# A nanobody interface with UPF0102 protein GX138_04760

Target, UPF0102 protein GX138_04760 from a Bacillota bacterium: MKDRKSLGRYGENEAINYLENNDYIIRERNFLTPMGEIDIIAEKNNEIVFVEVKARSSFAYGEAYLSVGAKKKQKYRLMALFYIQNKFYQEPAYRFDIISILLDKRKERVVSLDHYKNAYV

Starting nanobody: QVQLVETGGGLVQAGGSLRLSCAASGSISSINFMGWFRQAPGKEREFVATINVSTGITYYADSVKGRFTISRDNGKNMVYLQMHSLKPEDTAIYYCAAFELDSDTGGVKNAYWGQGTQVTVSS

Structure prediction before any mutation:
Amino acid sequence: MKDRKSLGRYGENEAINYLENNDYIIRERNFLTPMGEIDIIAEKNNEIVFVEVKARSSFAYGEAYLSVGAKKKQKYRLMALFYIQNKFYQEPAYRFDIISILLDKRKERVVSLDHYKNAYV
Amino acid sequence: QVQLVETGGGLVQAGGSLRLSCAASGSISSINFMGWFRQAPGKEREFVATINVSTGITYYADSVKGRFTISRDNGKNMVYLQMHSLKPEDTAIYYCAAFELDSDTGGVKNAYWGQGTQVTVSS
Repeated sequence: MKDRKSLGRYGENEAINYLENNDYIIRERNFLTPMGEIDIIAEKNNEIVFVEVKARSSFAYGEAYLSVGAKKKQKYRLMALFYIQNKFYQEPAYRFDIISILLDKRKERVVSLDHYKNAYV
Repeated sequence: QVQLVETGGGLVQAGGSLRLSCAASGSISSINFMGWFRQAPGKEREFVATINVSTGITYYADSVKGRFTISRDNGKNMVYLQMHSLKPEDTAIYYCAAFELDSDTGGVKNAYWGQGTQVTVSS
């Protein structure tokens, strides 16, 4: 896993495995909108779950709070509404989650996975 | 292929107005959305506004709501961005964009970009 794209793609695959093992149905991955890309769109208990995957190789915890500014929250809301308006007649229940994955690049394995539900409330 | 040409950029004082125009040509029958994005020096390109070509439904970044209006001339394949109450932070290169959606997923299948037009808002 030699570059940032490979690390991110590996992390996304691991996040999908985690979600499927926790009874989520994967609706889309790498869903491109005019406003940007949604990593994973999943469904559980009649709720649409928009998931951002953050893959890292260090213990830099502060980035989770600092990387989610007002513009970034608004961007994700617009992307979610784009998906919903194009796929549903009536607006479903939905939420935003973050899956943070710490990877050991030398051993190509997951060190930790944290699932933060309702991360952009 | 789709070609996009922006016009209407320039220098304006804070509080002023500008109207950007985007002419689309080529294989435009497949385009589902058109819009405006901008990029300030040293910053990432950011979303400004889009319009659904068939429904006319519009989307705006919060930073421009109430000040900017996206509109379309159906007969001329033109998209406009009317900008009012301009601020120095609106200074950027403004790009016209066109998007073809995948009919199955509703996601963007192809994106086309213009060359950009400079907007500079002086204080």

The site on the target comprised strand residues E28 and F31 to T33, loop residues P34 and M35, and a helical surface from K71 to K87. The nanobody met it with all three CDR loops and part of its framework. Residues are numbered sequentially along each chain, and every swap refers to the nanobody. All structures and effects here were computed by a structure prediction model, and real binding may differ.

## The Q85 helix and the tip of CDR3

The first candidate combined F33Y in CDR1 with V53L and I57R in CDR2. F33 had rested against target F82, while V53 and I57 had made no lasting contact. Predicted affinity rose, and this became the working design. Y33 stayed on F82 and L53 remained uninvolved, but R57 lay along target Q85 and hydrogen-bonded to it. Arginine's long polar side chain was a plausible source of the gain, although no swap was tested alone.

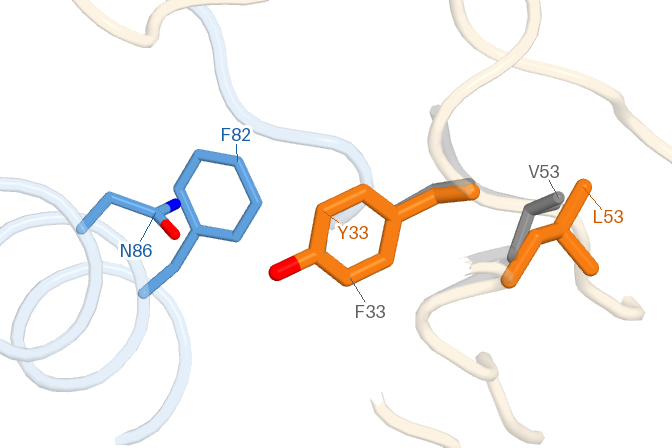
F33Y and V53L with target F82 and N86; in the close-ups, old side chains are gray, new ones orange and target residues blue. Here and below, any dashes link polar atoms that lie close in one sampled model; the text follows the consensus of the predictions, so the two can differ.

Next came Y59F in CDR2 with D104T and T105K in CDR3. Y59 had touched and hydrogen-bonded to target Q85, D104 and T105 had formed backbone hydrogen bonds with target K87, and T105 had also met target E28. Predicted affinity held about level, and the working design was unchanged. F59 lost the hydrogen bond but touched both L81 and Q85, T104 only grazed K87, and K105 kept its backbone bond while leaving E28. The added nonpolar contact may have offset the losses.

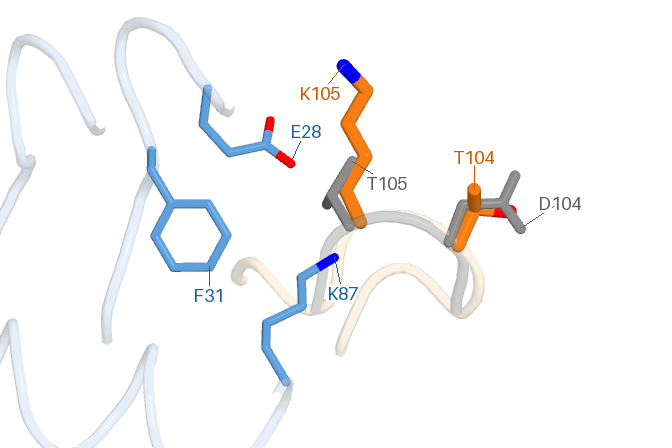
T105K and D104T with target E28, F31 and K87.

## CDR3 along the target strand

F99Y, G107L and V108D were then tried together in CDR3. F99 had lain against target P34, and G107 had brushed target F31 and L32. V108 had paired its backbone with L32 while touching L32, T33 and P34. Predicted affinity fell sharply, and the model could not place the nanobody reliably. Aspartate in the largely nonpolar seat of V108 was one possible cause, and bulk at 107 another.

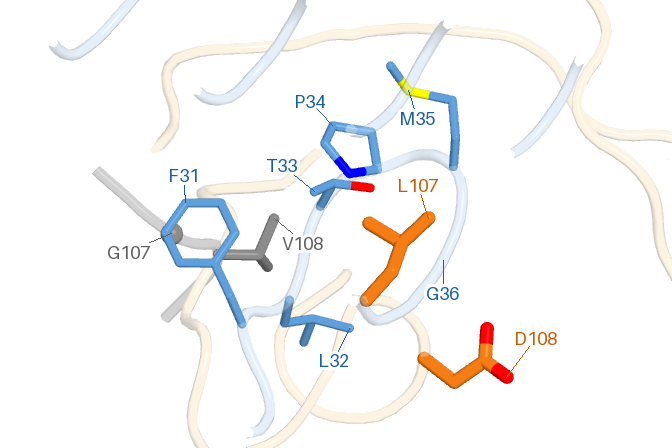
V108D and G107L laid onto the working design's pose, with target F31 to G36.

Another candidate carried Y59I, F99M and G107W, replacing the nanobody's contacts with target Q85, P34 and the F31–L32 stretch, respectively. The set was predicted to diminish binding greatly and gave no dependable complex. Tryptophan may have been too large to sit beside the strand, but the three effects could not be separated.

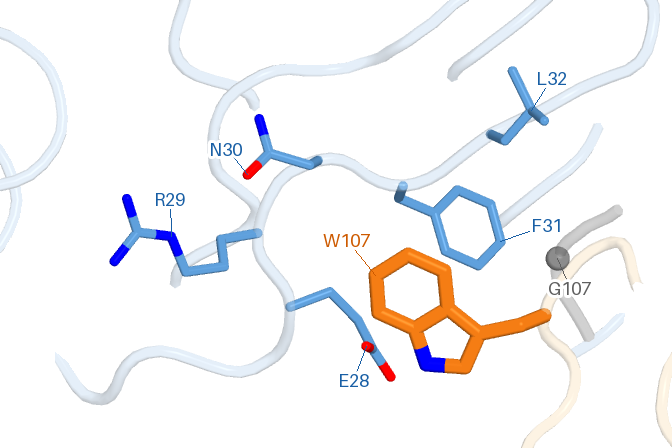
G107W superimposed on the working design's pose, with target E28 to L32.

The single swap L101F enlarged a CDR3 residue that had leaned on target F82. A steep fall in predicted affinity followed, with no trustworthy binding arrangement. Aromatic rings often pack well together, but Y33 already shared F82, and there may have been no room for another ring.

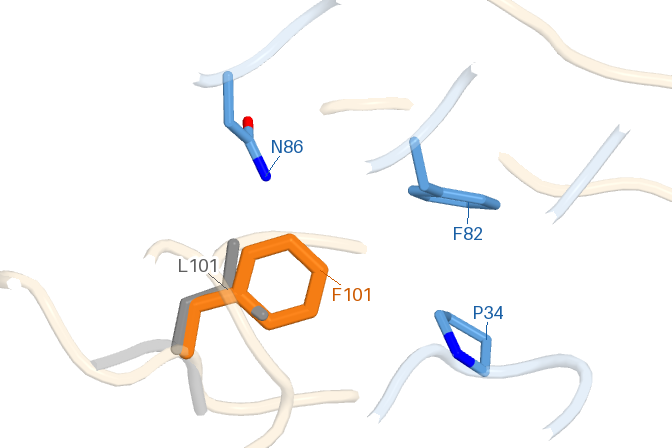
L101F with target P34, F82 and N86.

V108I added one carbon to the residue that touched target L32, T33 and P34. Predicted affinity fell, and valine was retained. Isoleucine kept the same neighbors and the backbone bond to L32, so the contacts did not explain the loss; the fit may simply have been tight.

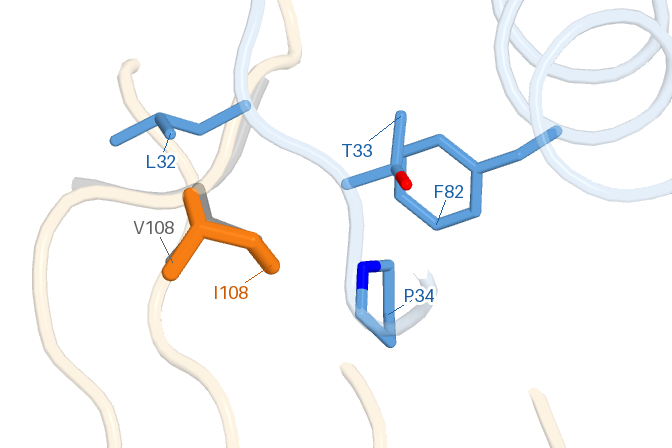
V108I with target L32, T33, P34 and F82.

## Around F82 and F31

The following candidate joined Y33F with L101P and T105R. Y33 and L101 had both touched target F82, while T105 had contacted target E28 and K87. Predicted affinity was essentially unchanged, and the swaps were not carried forward. F33 reached P34 as well as F82, P101 made no lasting contact, and R105 formed a salt bridge with E28 while keeping the backbone bond to K87. Elsewhere, nanobody T50 met P34 as F37 left it, and Y59 moved from target Q85 to M35. Gains and losses appeared to balance across a rearranged interface.

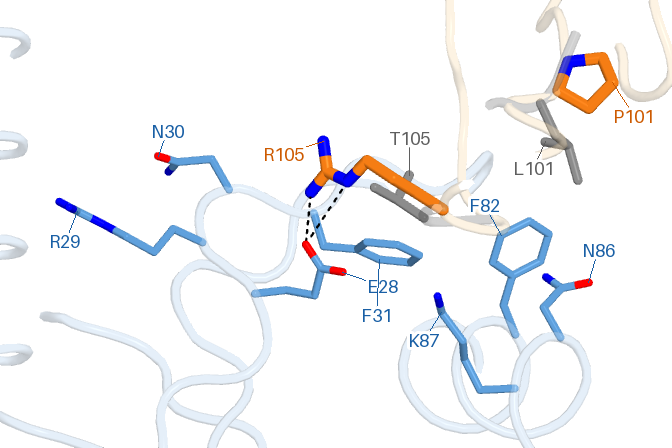
T105R and L101P with target E28 to F31, F82, N86 and K87.

Y33E exchanged the CDR1 ring that lay on target F82 for an acidic side chain. It was predicted to diminish binding severely, leaving the complex unresolved. Since both tyrosine and phenylalanine had served here, the likely cost was losing an aromatic surface and putting a charge against a nonpolar one.

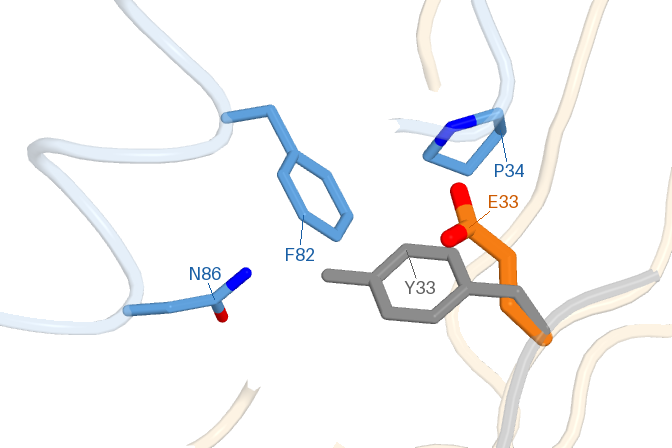
Y33E laid onto the working design's pose, with target P34, F82 and N86.

Y59N was then paired with G106S and G107N. Y59 had bonded to target Q85, G106 had skimmed target F31, F82 and N86, and G107 had lain near F31 and L32. Predicted affinity dropped far, and no reliable placement emerged. Losing both glycines may have strained CDR3, though the smaller, polar residue at 59 could also have contributed.

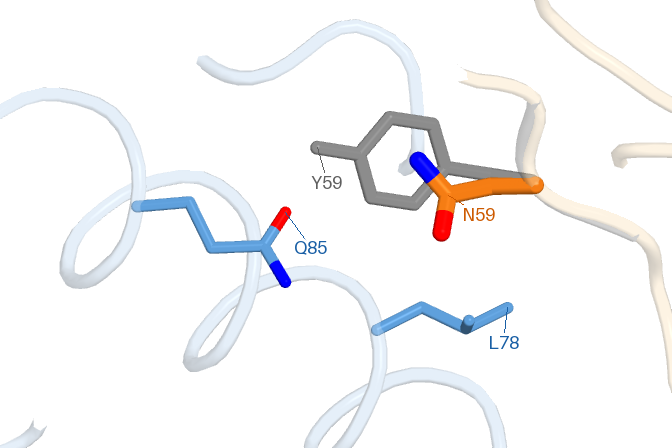
Y59N superimposed on the working design's pose, with target L78 and Q85.

G107V, made alone, put a small branched side chain where glycine had only lightly met target F31 and L32. Predicted affinity fell heavily, and the model found no convincing complex. Glycine probably supplied clearance, or a backbone conformation that let neighboring V108 pair with the strand.

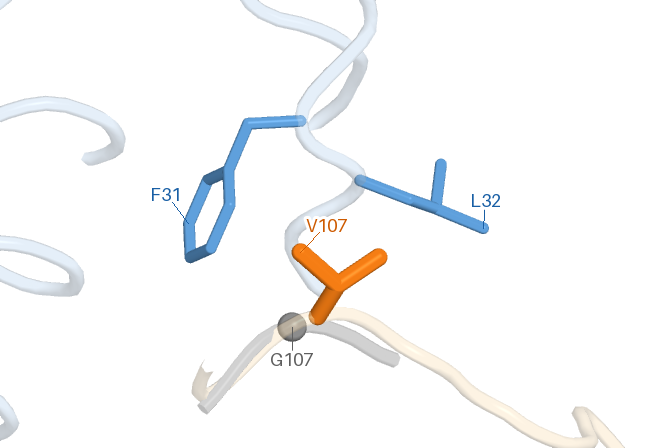
G107V laid onto the working design's pose, with target F31 and L32.

A further candidate combined R57Q, G106S and G107Y. R57 had hydrogen-bonded to target Q85, and the two glycines had made glancing contacts around target F31. The combination was predicted to diminish binding markedly, with the nanobody's position left uncertain. Replacing G107 could have accounted for this, so little was learned about the other swaps.

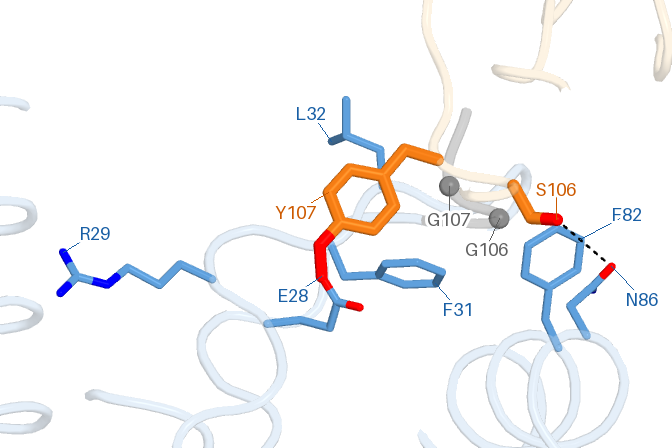
G107Y and G106S with target E28, R29, F31, L32, F82 and N86.

G107R introduced a long, flexible, positive side chain at the glycine beside target F31 and L32. Predicted affinity again fell a long way, without a credible bound arrangement. That residues as different as valine and arginine were each so costly suggested a need for glycine itself.

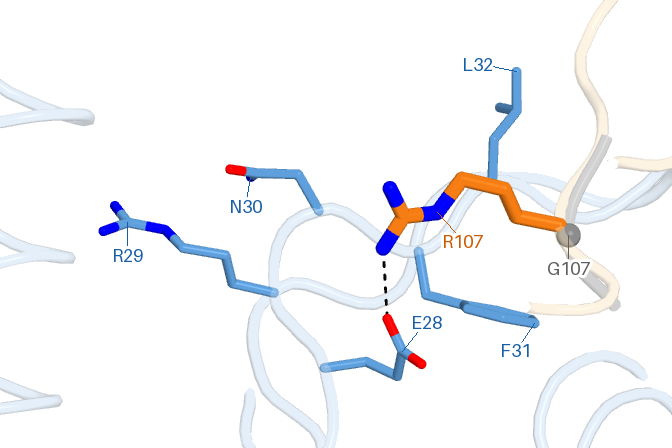
G107R with target E28 to L32.

## The L81 surface and the P34 loop

Y59V shortened the CDR2 residue that had touched and hydrogen-bonded to target Q85. This swap was predicted to boost binding, and it entered the working design. V59 left Q85 and settled against target L81. A compact hydrophobic side chain apparently suited that leucine, and the tyrosine's hydrogen bond was dispensable. This also suggested that the earlier fall with the similar Y59I owed more to its accompanying swaps.

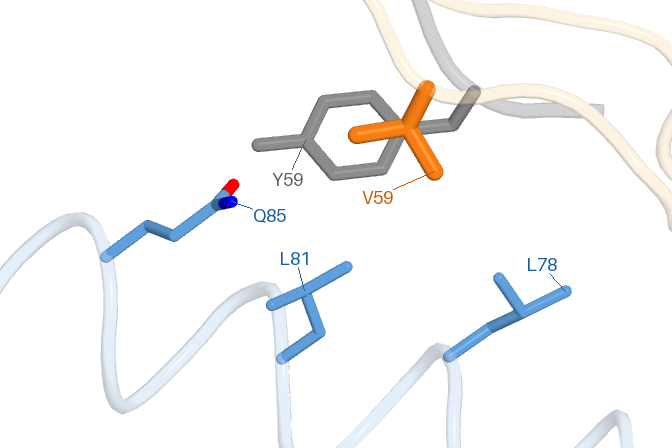
Y59V with target L78, L81 and Q85.

On this background, R57L, F99M and T105N were tested together. R57 had rested on target Q85, F99 on P34, and T105 on E28, with a backbone bond to K87. Predicted affinity fell substantially. L57 and M99 kept their partners, while N105 touched E28 and F31 but lost the K87 bond. That loss, or poorer packing by methionine, may have mattered, but neither was isolated.

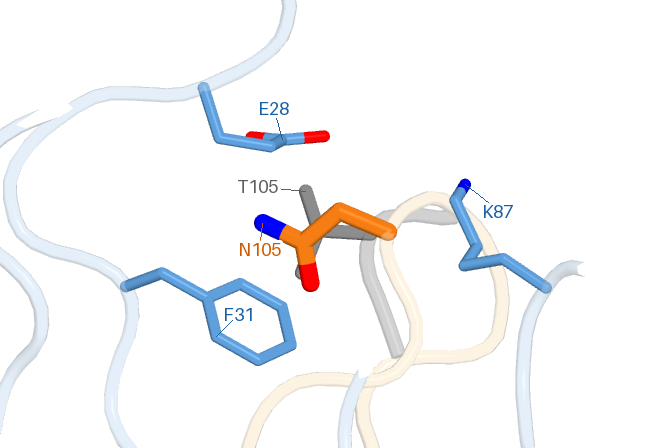
T105N with target E28, F31 and K87.

F99D placed a short acidic residue where the CDR3 ring had covered target P34. The fall in predicted affinity was large, and the model settled on no reliable complex. Proline offers a nonpolar face that suits an aromatic ring, and aspartate probably could neither cover it nor be buried there favorably.

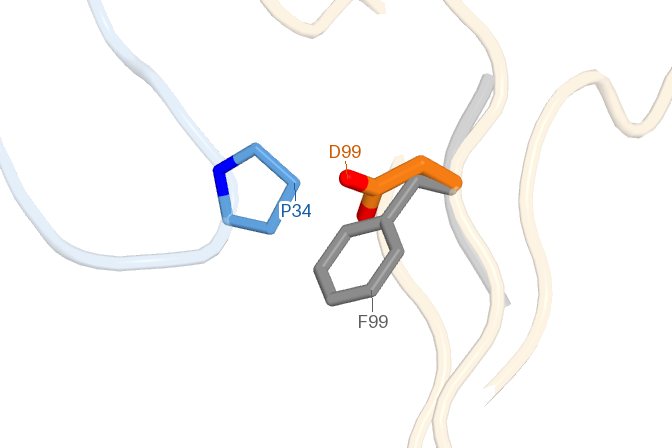
F99D superimposed on the working design's pose, with target P34.

## The interface as a whole

The best design carried F33Y, V53L, I57R and Y59V. Its predicted affinity rose far above that of the starting nanobody, although the modelled interface was only moderately confident. In this complex, Y33 also hydrogen-bonded to target N86, and R57 lay against Q85 without its earlier hydrogen bond.

Final nanobody: QVQLVETGGGLVQAGGSLRLSCAASGSISSINYMGWFRQAPGKEREFVATINLSTGRTVYADSVKGRFTISRDNGKNMVYLQMHSLKPEDTAIYYCAAFELDSDTGGVKNAYWGQGTQVTVSS

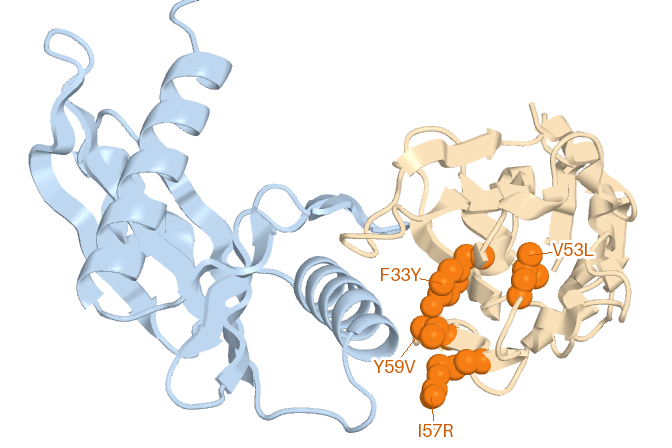
The whole final complex, with the target pale blue, the nanobody pale orange and side chains that differ from the start as orange spheres.

The predictions favored a closely fitted nonpolar center: an aromatic residue at nanobody position 33 and leucine at 101 against target F82, phenylalanine at 99 over P34, and valine at 108 pairing with L32. Glycine at 107 was preferred to every replacement tried. On the helix, they favored valine at 59 against L81 and, less certainly, arginine at 57 beside Q85. Positions 104 and 105 appeared more tolerant, and the candidates that held level kept the backbone bond from 105 to target K87.

The framework contacts were never varied directly: nanobody F37 met target P34, F47 met M35 and L78, and E46 and D62 formed salt bridges with K71 and R77. The changes the predictions most clearly disfavored were acidic residues at 33 or 99, extra bulk at 101 or 108, and a side chain at 107.